# Nanobody design against bacterial ribonuclease VapC

Target, ribonuclease VapC: MAAIYLDSSAIVKLAVREPESDALRRYLRTRRPRVSSALARTEVMRALLHQGEPARKAGRRVLANLDLLRVDNRVLDLAGGLLPFELRTLDAIHLATAQRLGVDLGRLCTYDERMRDAAEALGLVVIAPC

Starting nanobody, numbered sequentially along the chain: EVQLVESGGRLVRTGGSLRLSCAASGFSDNFDKMGWFRQAPGKEREVVAAIFWDIDYTWHADFVKGRFTISRDNAKNTVYLQMNSLKPEDTAVYYCAALEVDGENSRDIKLYWGQGTQVTVSS

Co-folded model of the target and the binder:
């Protein structure tokens, strides 16, 4: 049972309508478990901060349906060593969290090109349904 | 625009200590992280240590853990690398690096490098 890891770019598309949202929802309809980092609570709600209460409510609903993994010292240590150096801190934490799933990780879903490139360099299978 | 200038590299004996400094000018509030790299002759540049700015977290490569410590002084816009228990294999040019992003969600990144400072550890 391979997990689908969603970064914040993917989660936002489930909360508000963007061009890829329908394809992403179709892709996820039959796929479980859906996992992300506890970091996503902050990132998603800040991304929706100025879009009004309906958007923020949708964001909270989407997050409640995900398994959110804790950001602990082991994740931070792993993230600290991820290459390339250009990988942003928050993206590195997402990748480290995904890597900690080990054999339970199926695919990583992101619409961020830098995240995709870093994940592929780590040997992860990356998707962006559209 | 950020500019980085390293200093403090010199010849030291095995077992010695040295502190490197990296002075940043044009410092931005948009830093994601700063770090130290090193490059020995004929080898690829490798990351030694980093400070993850917004979460105030320091990271050190395994080959320097317990010997090197990265730190910062925000009042002087300076990042340090304290190097203890130096070994001949620590001989390299040491470079300071900074990653600037336009906010946490921005896709605009810029990577800055200093000119390097030579550290030589003799037997």
């Amino acid at each position: 049972m391979a997990a689908i890891y969603l970064d914040s770019s993917a989660i936002v598309k489930l909360a508000v309508r963007e061009p890829e949202s329908d394809a992403l929802r179709r892709y996820l309809r039959t796929r479980r478990p859906r996992v992300s980092s506890a970091l996503a609570r902050t990132e998603v709600m800040r991304a929706l901060l100025h879009q009004g209460e309906p958007a923020r409510k949708a964001g909270r609903r989407v997050l409640a349906n995900l398994d959110l993994l804790r950001v602990d010292n082991r994740v931070l240590d792993l993230a600290g060593g991820l290459l390339p150096f250009e990988l942003r801190t928050l993206d590195a934490i997402h990748l480290a969290t995904a890597q900690r799933l080990g054999v339970d990780l199926g695919r990583l879903c992101t619409y961020d090109e830098r995240m995709r490139d870093a994940a592929e360099a780590l040997g992860l299978v990356v998707i962006a349904p559209c | 625009e950020v500019q980085l200038v390293e200093s403090g590299g010199r010849l030291v004996r095995t077992g010695g200590s040295l502190r490197l400094s990296c002075a940043a000018s044009g410092f931005s509030d948009n830093f994601d992280k700063m770090g130290w790299f090193r490059q020995a002759p004929g080898k690829e540049r490798e990351v030694v240590a980093a400070i993850f700015w917004d979460i105030d977290y320091t990271w050190h490569a395994d080959f320097v853990k317990g010997r090197f410590t990265i730190s910062r002084d925000n009042a002087k816009n300076t990042v340090y690398l304290q190097m203890n228990s130096l070994k001949p294999e620590d001989t390299a040019v040491y470079y300071c690096a900074a990653l600037e992003v336009d906010g946490e969600n921005s896709r605009d990144i810029k990577l800055y490098w200093g000119q390097g400072t030579q550290v030589t550890v003799s037997s």

All structures and effects described here were computed predictions, not measurements.

Trial 1. With L99M and R107Y, the binder was predicted to grip the target worse than the starting design, which served as the first reference. In the binder's CDR3, L99 had rested against target E86, and the backbone of R107 had hydrogen-bonded to target R114. The variant could not be placed reliably, so the loss could not be traced to either replacement. Both were dropped.

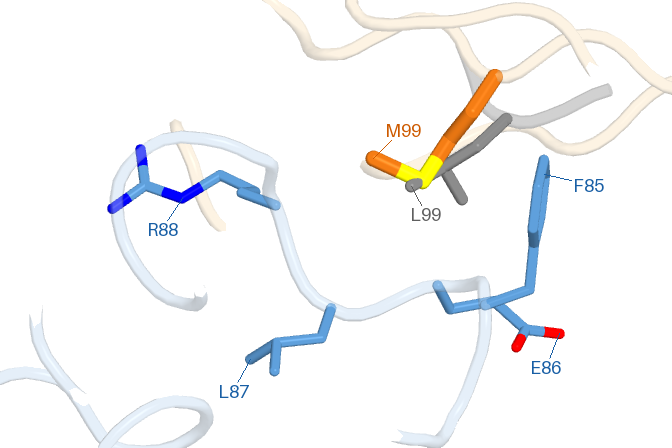
L99M beside target F85, E86, L87 and R88, with the old side chain gray, the new one orange and target residues blue. The close-ups each come from a single predicted structure, whose polar contacts are dashed; the text follows the consensus of the predictions, so the two can differ.

Trial 2. A quick pass on R107D suggested no real change in predicted binding. The backbone hydrogen bond from binder R107 to target R114 gave way to a salt bridge between the new aspartate and that arginine, and binder I109 gained contact with target R88. The pairing of opposite charges may simply have offset the lost bond. The reference stayed as it was.

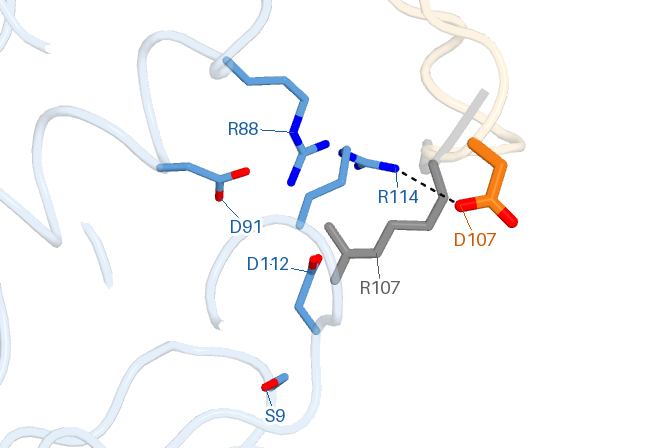
R107D with target R88, D91, D112 and R114.

Trial 3. Logged F52L in CDR2. Predicted affinity for the target improved. Leucine lay against target G80 and T89, as phenylalanine had. Binder Y57 gained a hydrogen bond to the backbone of target N73 and contact with target D77, while binder I109 reached target R88. A smaller hydrophobic side chain may have let CDR2 settle more closely against this helical surface. The variant became the reference.

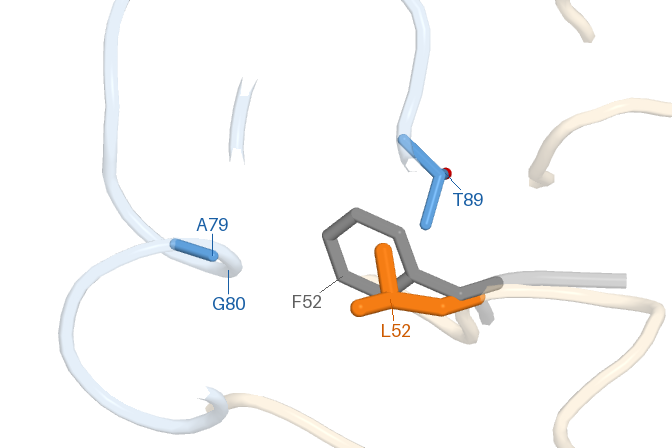
F52L with target A79, G80 and T89.

Trial 4. Once L52E and S106R were introduced, the modelled interaction weakened sharply. Binder L52 had covered target G80 and T89, and the backbone of S106 in CDR3 had hydrogen-bonded to target R88 and R114. No dependable binding mode remained. Burying a carboxylate at 52 or bringing another positive charge near those arginines could each have been costly. Neither replacement was kept.

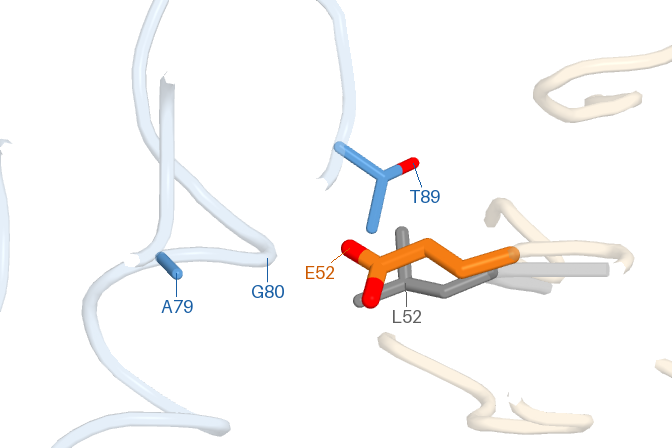
L52E with target A79, G80 and T89.

Trial 5. With K33Q and L111Q, the binder's computed grip was far worse. K33 in CDR1 had hydrogen-bonded to the backbone of target F85 and L87 and leaned on F85, while L111 in CDR3 had touched target F85 and E86. The variant's placement was uncertain. Both replacements probably disturbed the hold on this target loop, one removing a charged donor and the other a hydrophobic surface. The reference stood.

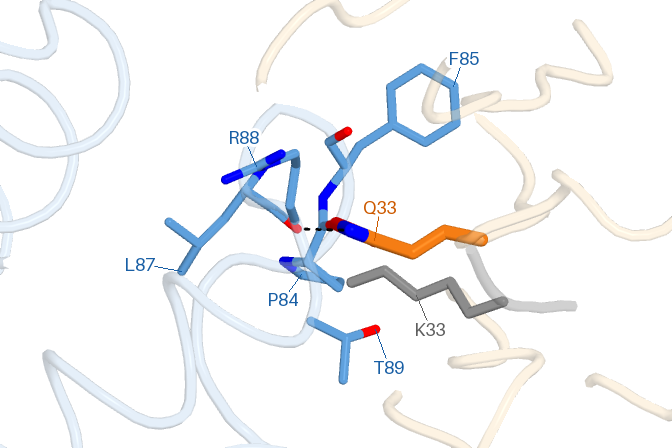
K33Q with target P84, F85, L87, R88 and T89.

Trial 6. On a quick pass, V101G and G103P in CDR3 seemed neutral for predicted binding. Glycine gave up the valine's contact with target R88, and position 103 made no consistent contact before or after. Also lost were the backbone hydrogen bonds from binder S106 to target R88 and binder R107 to target R114, and the contact of binder I109 with target E86. These losses did not explain the level outcome. The pair was not carried forward.

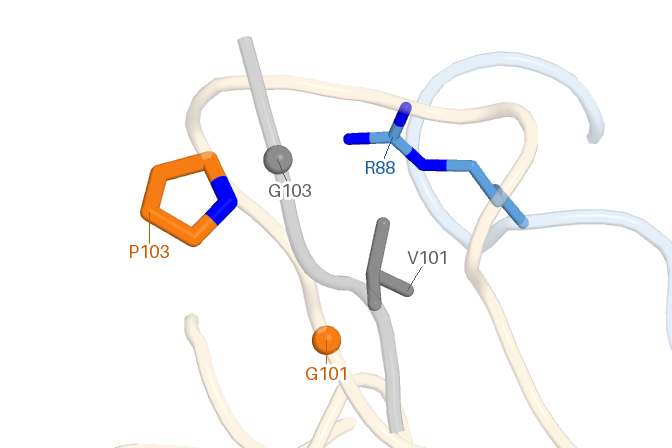
V101G and G103P with target R88.

Trial 7. Logged K33I and W59S. Predicted affinity worsened greatly. W59 in CDR2 had lain across target D77, G80 and G81 and hydrogen-bonded to the D77 backbone. Glycines leave a helix surface open to a broad ring, which serine cannot supply, and isoleucine cannot make the bonds of the K33 side chain to the target loop. Either loss might explain why no convincing complex emerged. Both replacements were discarded.

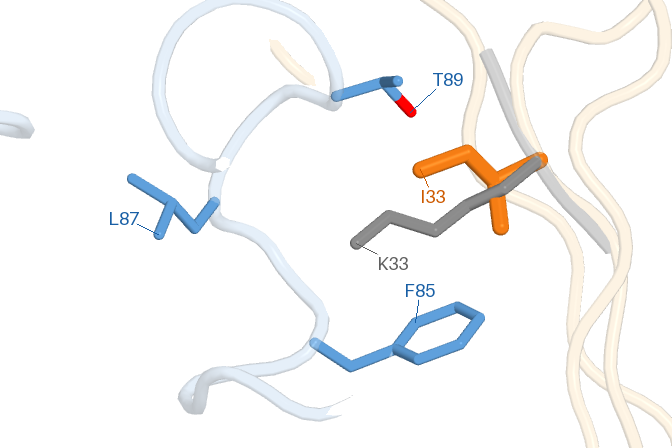
K33I, laid onto the reference's pose, with target F85, L87 and T89.

Trial 8. Once K33M and L52N were introduced, the predicted interaction became much weaker, with no trustworthy geometry. Methionine kept much of lysine's length but lacked the amino group for bonding to the backbone of target F85 and L87. Asparagine was close to leucine in size but brought a polar amide to the position facing target G80 and T89. Similar size was apparently insufficient at one or both sites. The reference was retained.

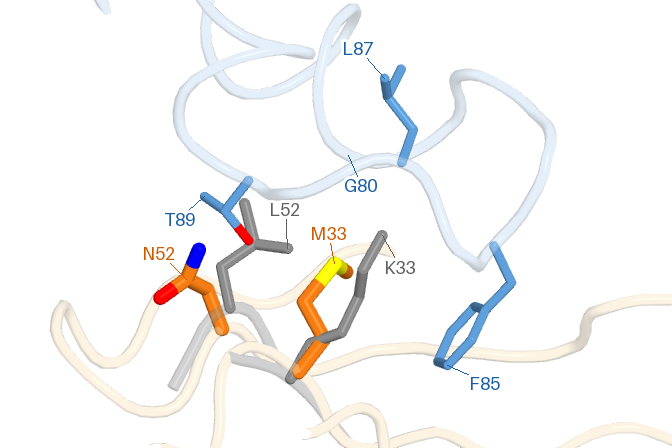
K33M and L52N, laid onto the reference's pose, with target G80, F85, L87 and T89.

Trial 9. With K33S and S106D, the binder was expected to grip far worse. Serine was probably too short to reach the target backbone that K33 had bonded. Aspartate at binder 106 might have complemented target R88 and R114, but the complex was too uncertain to show such a pairing, and its separate effect remained unknown. Neither replacement was adopted.

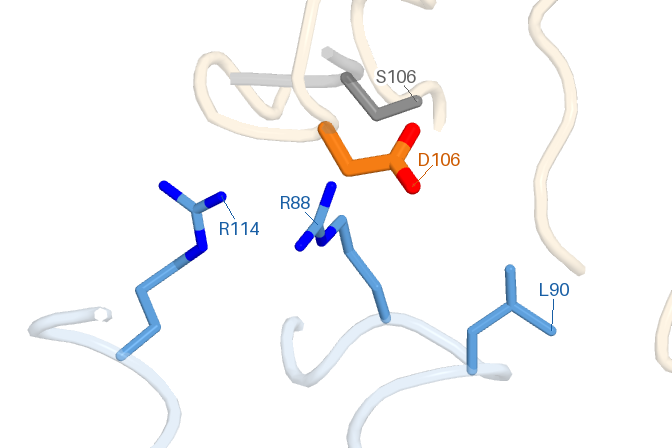
S106D, laid onto the reference's pose, with target R88, L90 and R114.

Trial 10. A quick pass on L52Y and V101I indicated severe harm to predicted binding. Binder L52 had sat against target G80 and T89, and V101 against target R88; the new contacts could not be established. Since phenylalanine had been accommodated at 52, tyrosine's hydroxyl may have lacked room or a partner, although the isoleucine could also have contributed. The reference was unchanged.

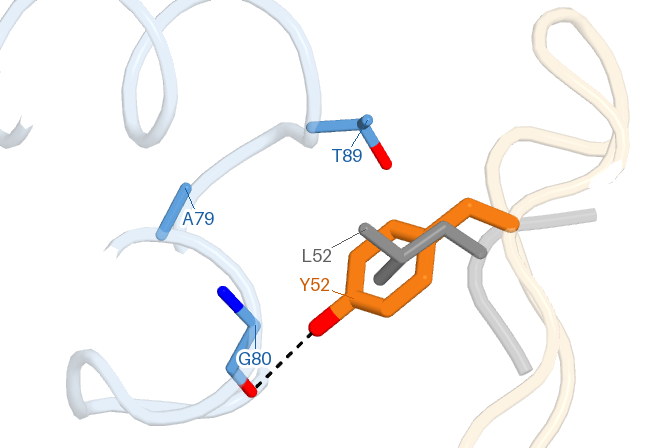
L52Y with target A79, G80 and T89.

Trial 11. Logged D32H and K33I, neighbours in CDR1. Computed affinity fell steeply, and the binder found no reliable position. D32 had nestled against target R88 and T89, hydrogen-bonding to both the backbone and side chain of T89. A bulkier histidine without the negative charge may have broken that arrangement, while isoleucine again removed the lysine's amino group. Both were set aside.

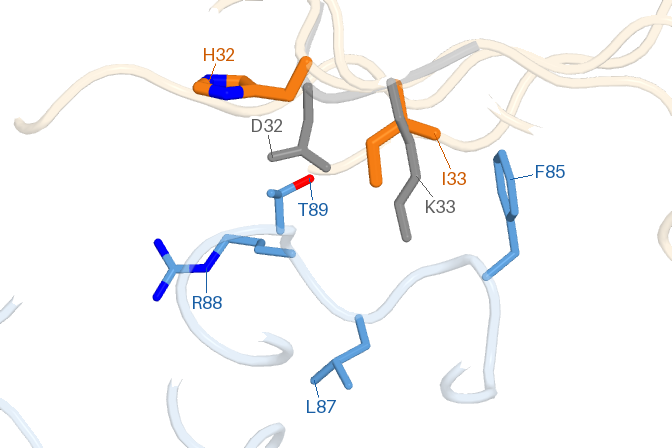
D32H and K33I, laid onto the reference's pose, with target F85, L87, R88 and T89.

Trial 12. Once I55V and I109V were introduced, the modelled interaction strengthened. Position 55 in CDR2 only grazed target L76, T89 and I93, before and after. In CDR3, V109 kept the isoleucine's contact with target R88 but lost E86 and R114. Binder R107 gained a salt bridge to target D112, and binder Y57 gained packing against target N73 while losing its hydrogen bond to D77. The trimming may have allowed the loops to resettle, though neither replacement could be credited alone. Both joined F52L in the reference.

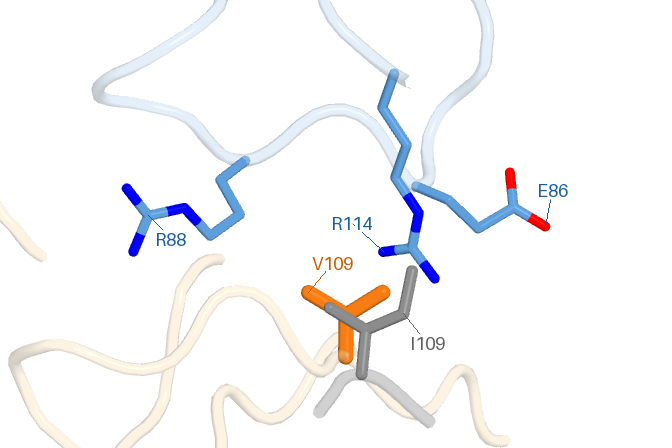
I109V with target E86, R88 and R114.

Trial 13. With L99Y and E104W in CDR3, the predicted grip was far poorer. Binder L99 had contacted target E86, and E104 had formed a salt bridge with target R46. No well-defined complex was obtained. The large aromatic rings may have crowded the interface, and tryptophan could not preserve the charge pair. The reference remained in place.

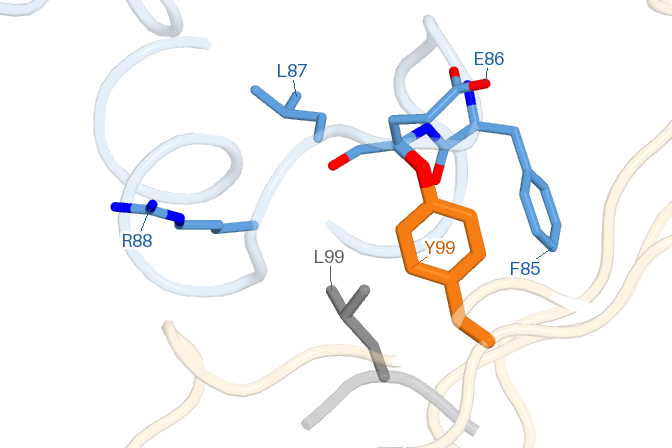
L99Y with target F85, E86, L87 and R88.

Trial 14. A quick pass on S106P left predicted binding about the same. Proline kept the backbone hydrogen bond that serine had made to target R88, suggesting that this contact used the binder's carbonyl and did not need the serine hydroxyl. The replacement was not retained.

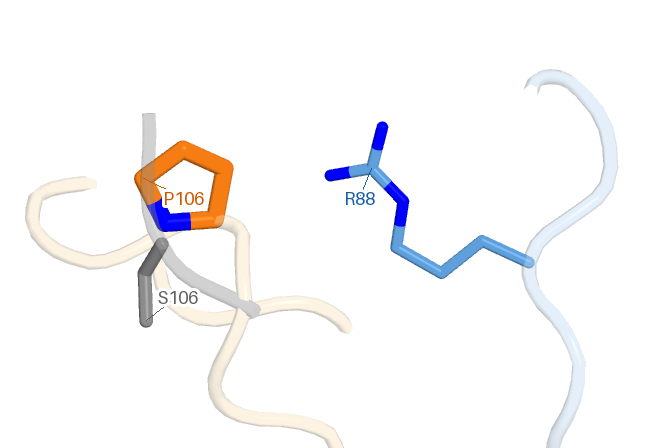
S106P with target R88.

Trial 15. Logged K33R and Y57W. Expected affinity worsened substantially, leaving the binding mode unresolved. Binder Y57 had lain along target N73, L76 and D77 and hydrogen-bonded to the N73 backbone, a fit that the larger tryptophan may not have matched. Arginine preserved the charge at 33, but its broader tip may have suited the backbone of target F85 and L87 poorly. Both replacements were dropped.

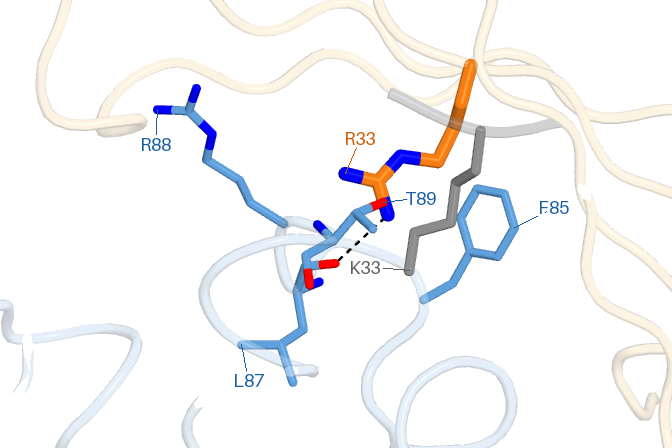
K33R with target F85, L87, R88 and T89.

Trial 16. Once D54L and V101L were introduced, the computed interaction strengthened. In CDR2, D54 had made no lasting contact, whereas leucine brushed target L90. Binder L101 kept the valine's contact with target R88, and binder A97 newly met target F85. Added hydrophobic surface may have improved the fit, but the two contributions were not separated. The variant became the reference.

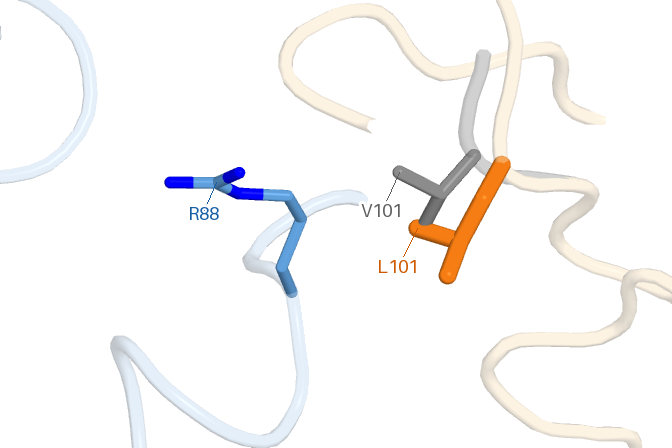
V101L with target R88.

The best design overall carried F52L, D54L, I55V, V101L and I109V, and was predicted to bind far better than the start, with a confidently modelled interface.

Final sequence: EVQLVESGGRLVRTGGSLRLSCAASGFSDNFDKMGWFRQAPGKEREVVAAILWLVDYTWHADFVKGRFTISRDNAKNTVYLQMNSLKPEDTAVYYCAALELDGENSRDVKLYWGQGTQVTVSS

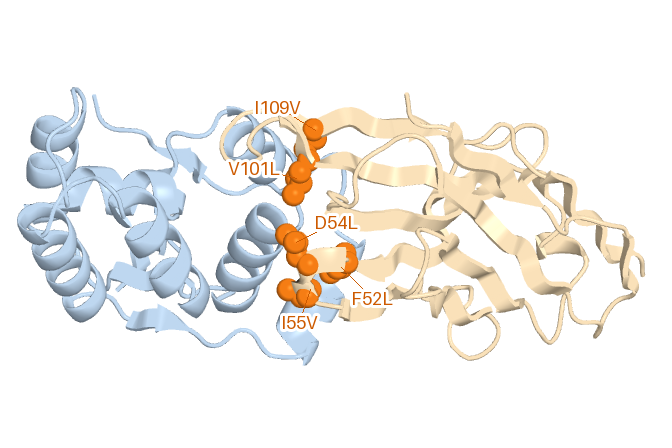
The whole final complex, with the target pale blue, the binder pale orange and side chains that differ from the start as orange spheres.

Against this target, the predictions favored a binder that held the F85–R88 loop and the adjoining helices. Binder D32 supplied hydrogen-bond acceptors for target T89, and K33 a long donor for the loop's backbone. Hydrophobic binder residues F37, A97, L99 and L111 gathered around target F85, while L101 and V109 lay against target R88. Along the target's N73–G81 stretch, the favored binder offered the hydrogen-bonding aromatics Y57 and W59, with leucine preferred to phenylalanine at 52. Binder positions 106 and 107 added polar contacts with target R88, D112 and R114, and tolerated proline and aspartate, respectively.

The predictions disfavored every variant that replaced binder K33 or L99, put a polar group at 52, or altered D32, Y57, W59, E104 or L111. All of those came as paired replacements, so individual blame remained an inference. The predicted gains came from adjusting aliphatic bulk in CDR2 and CDR3 while keeping the polar anchors in place.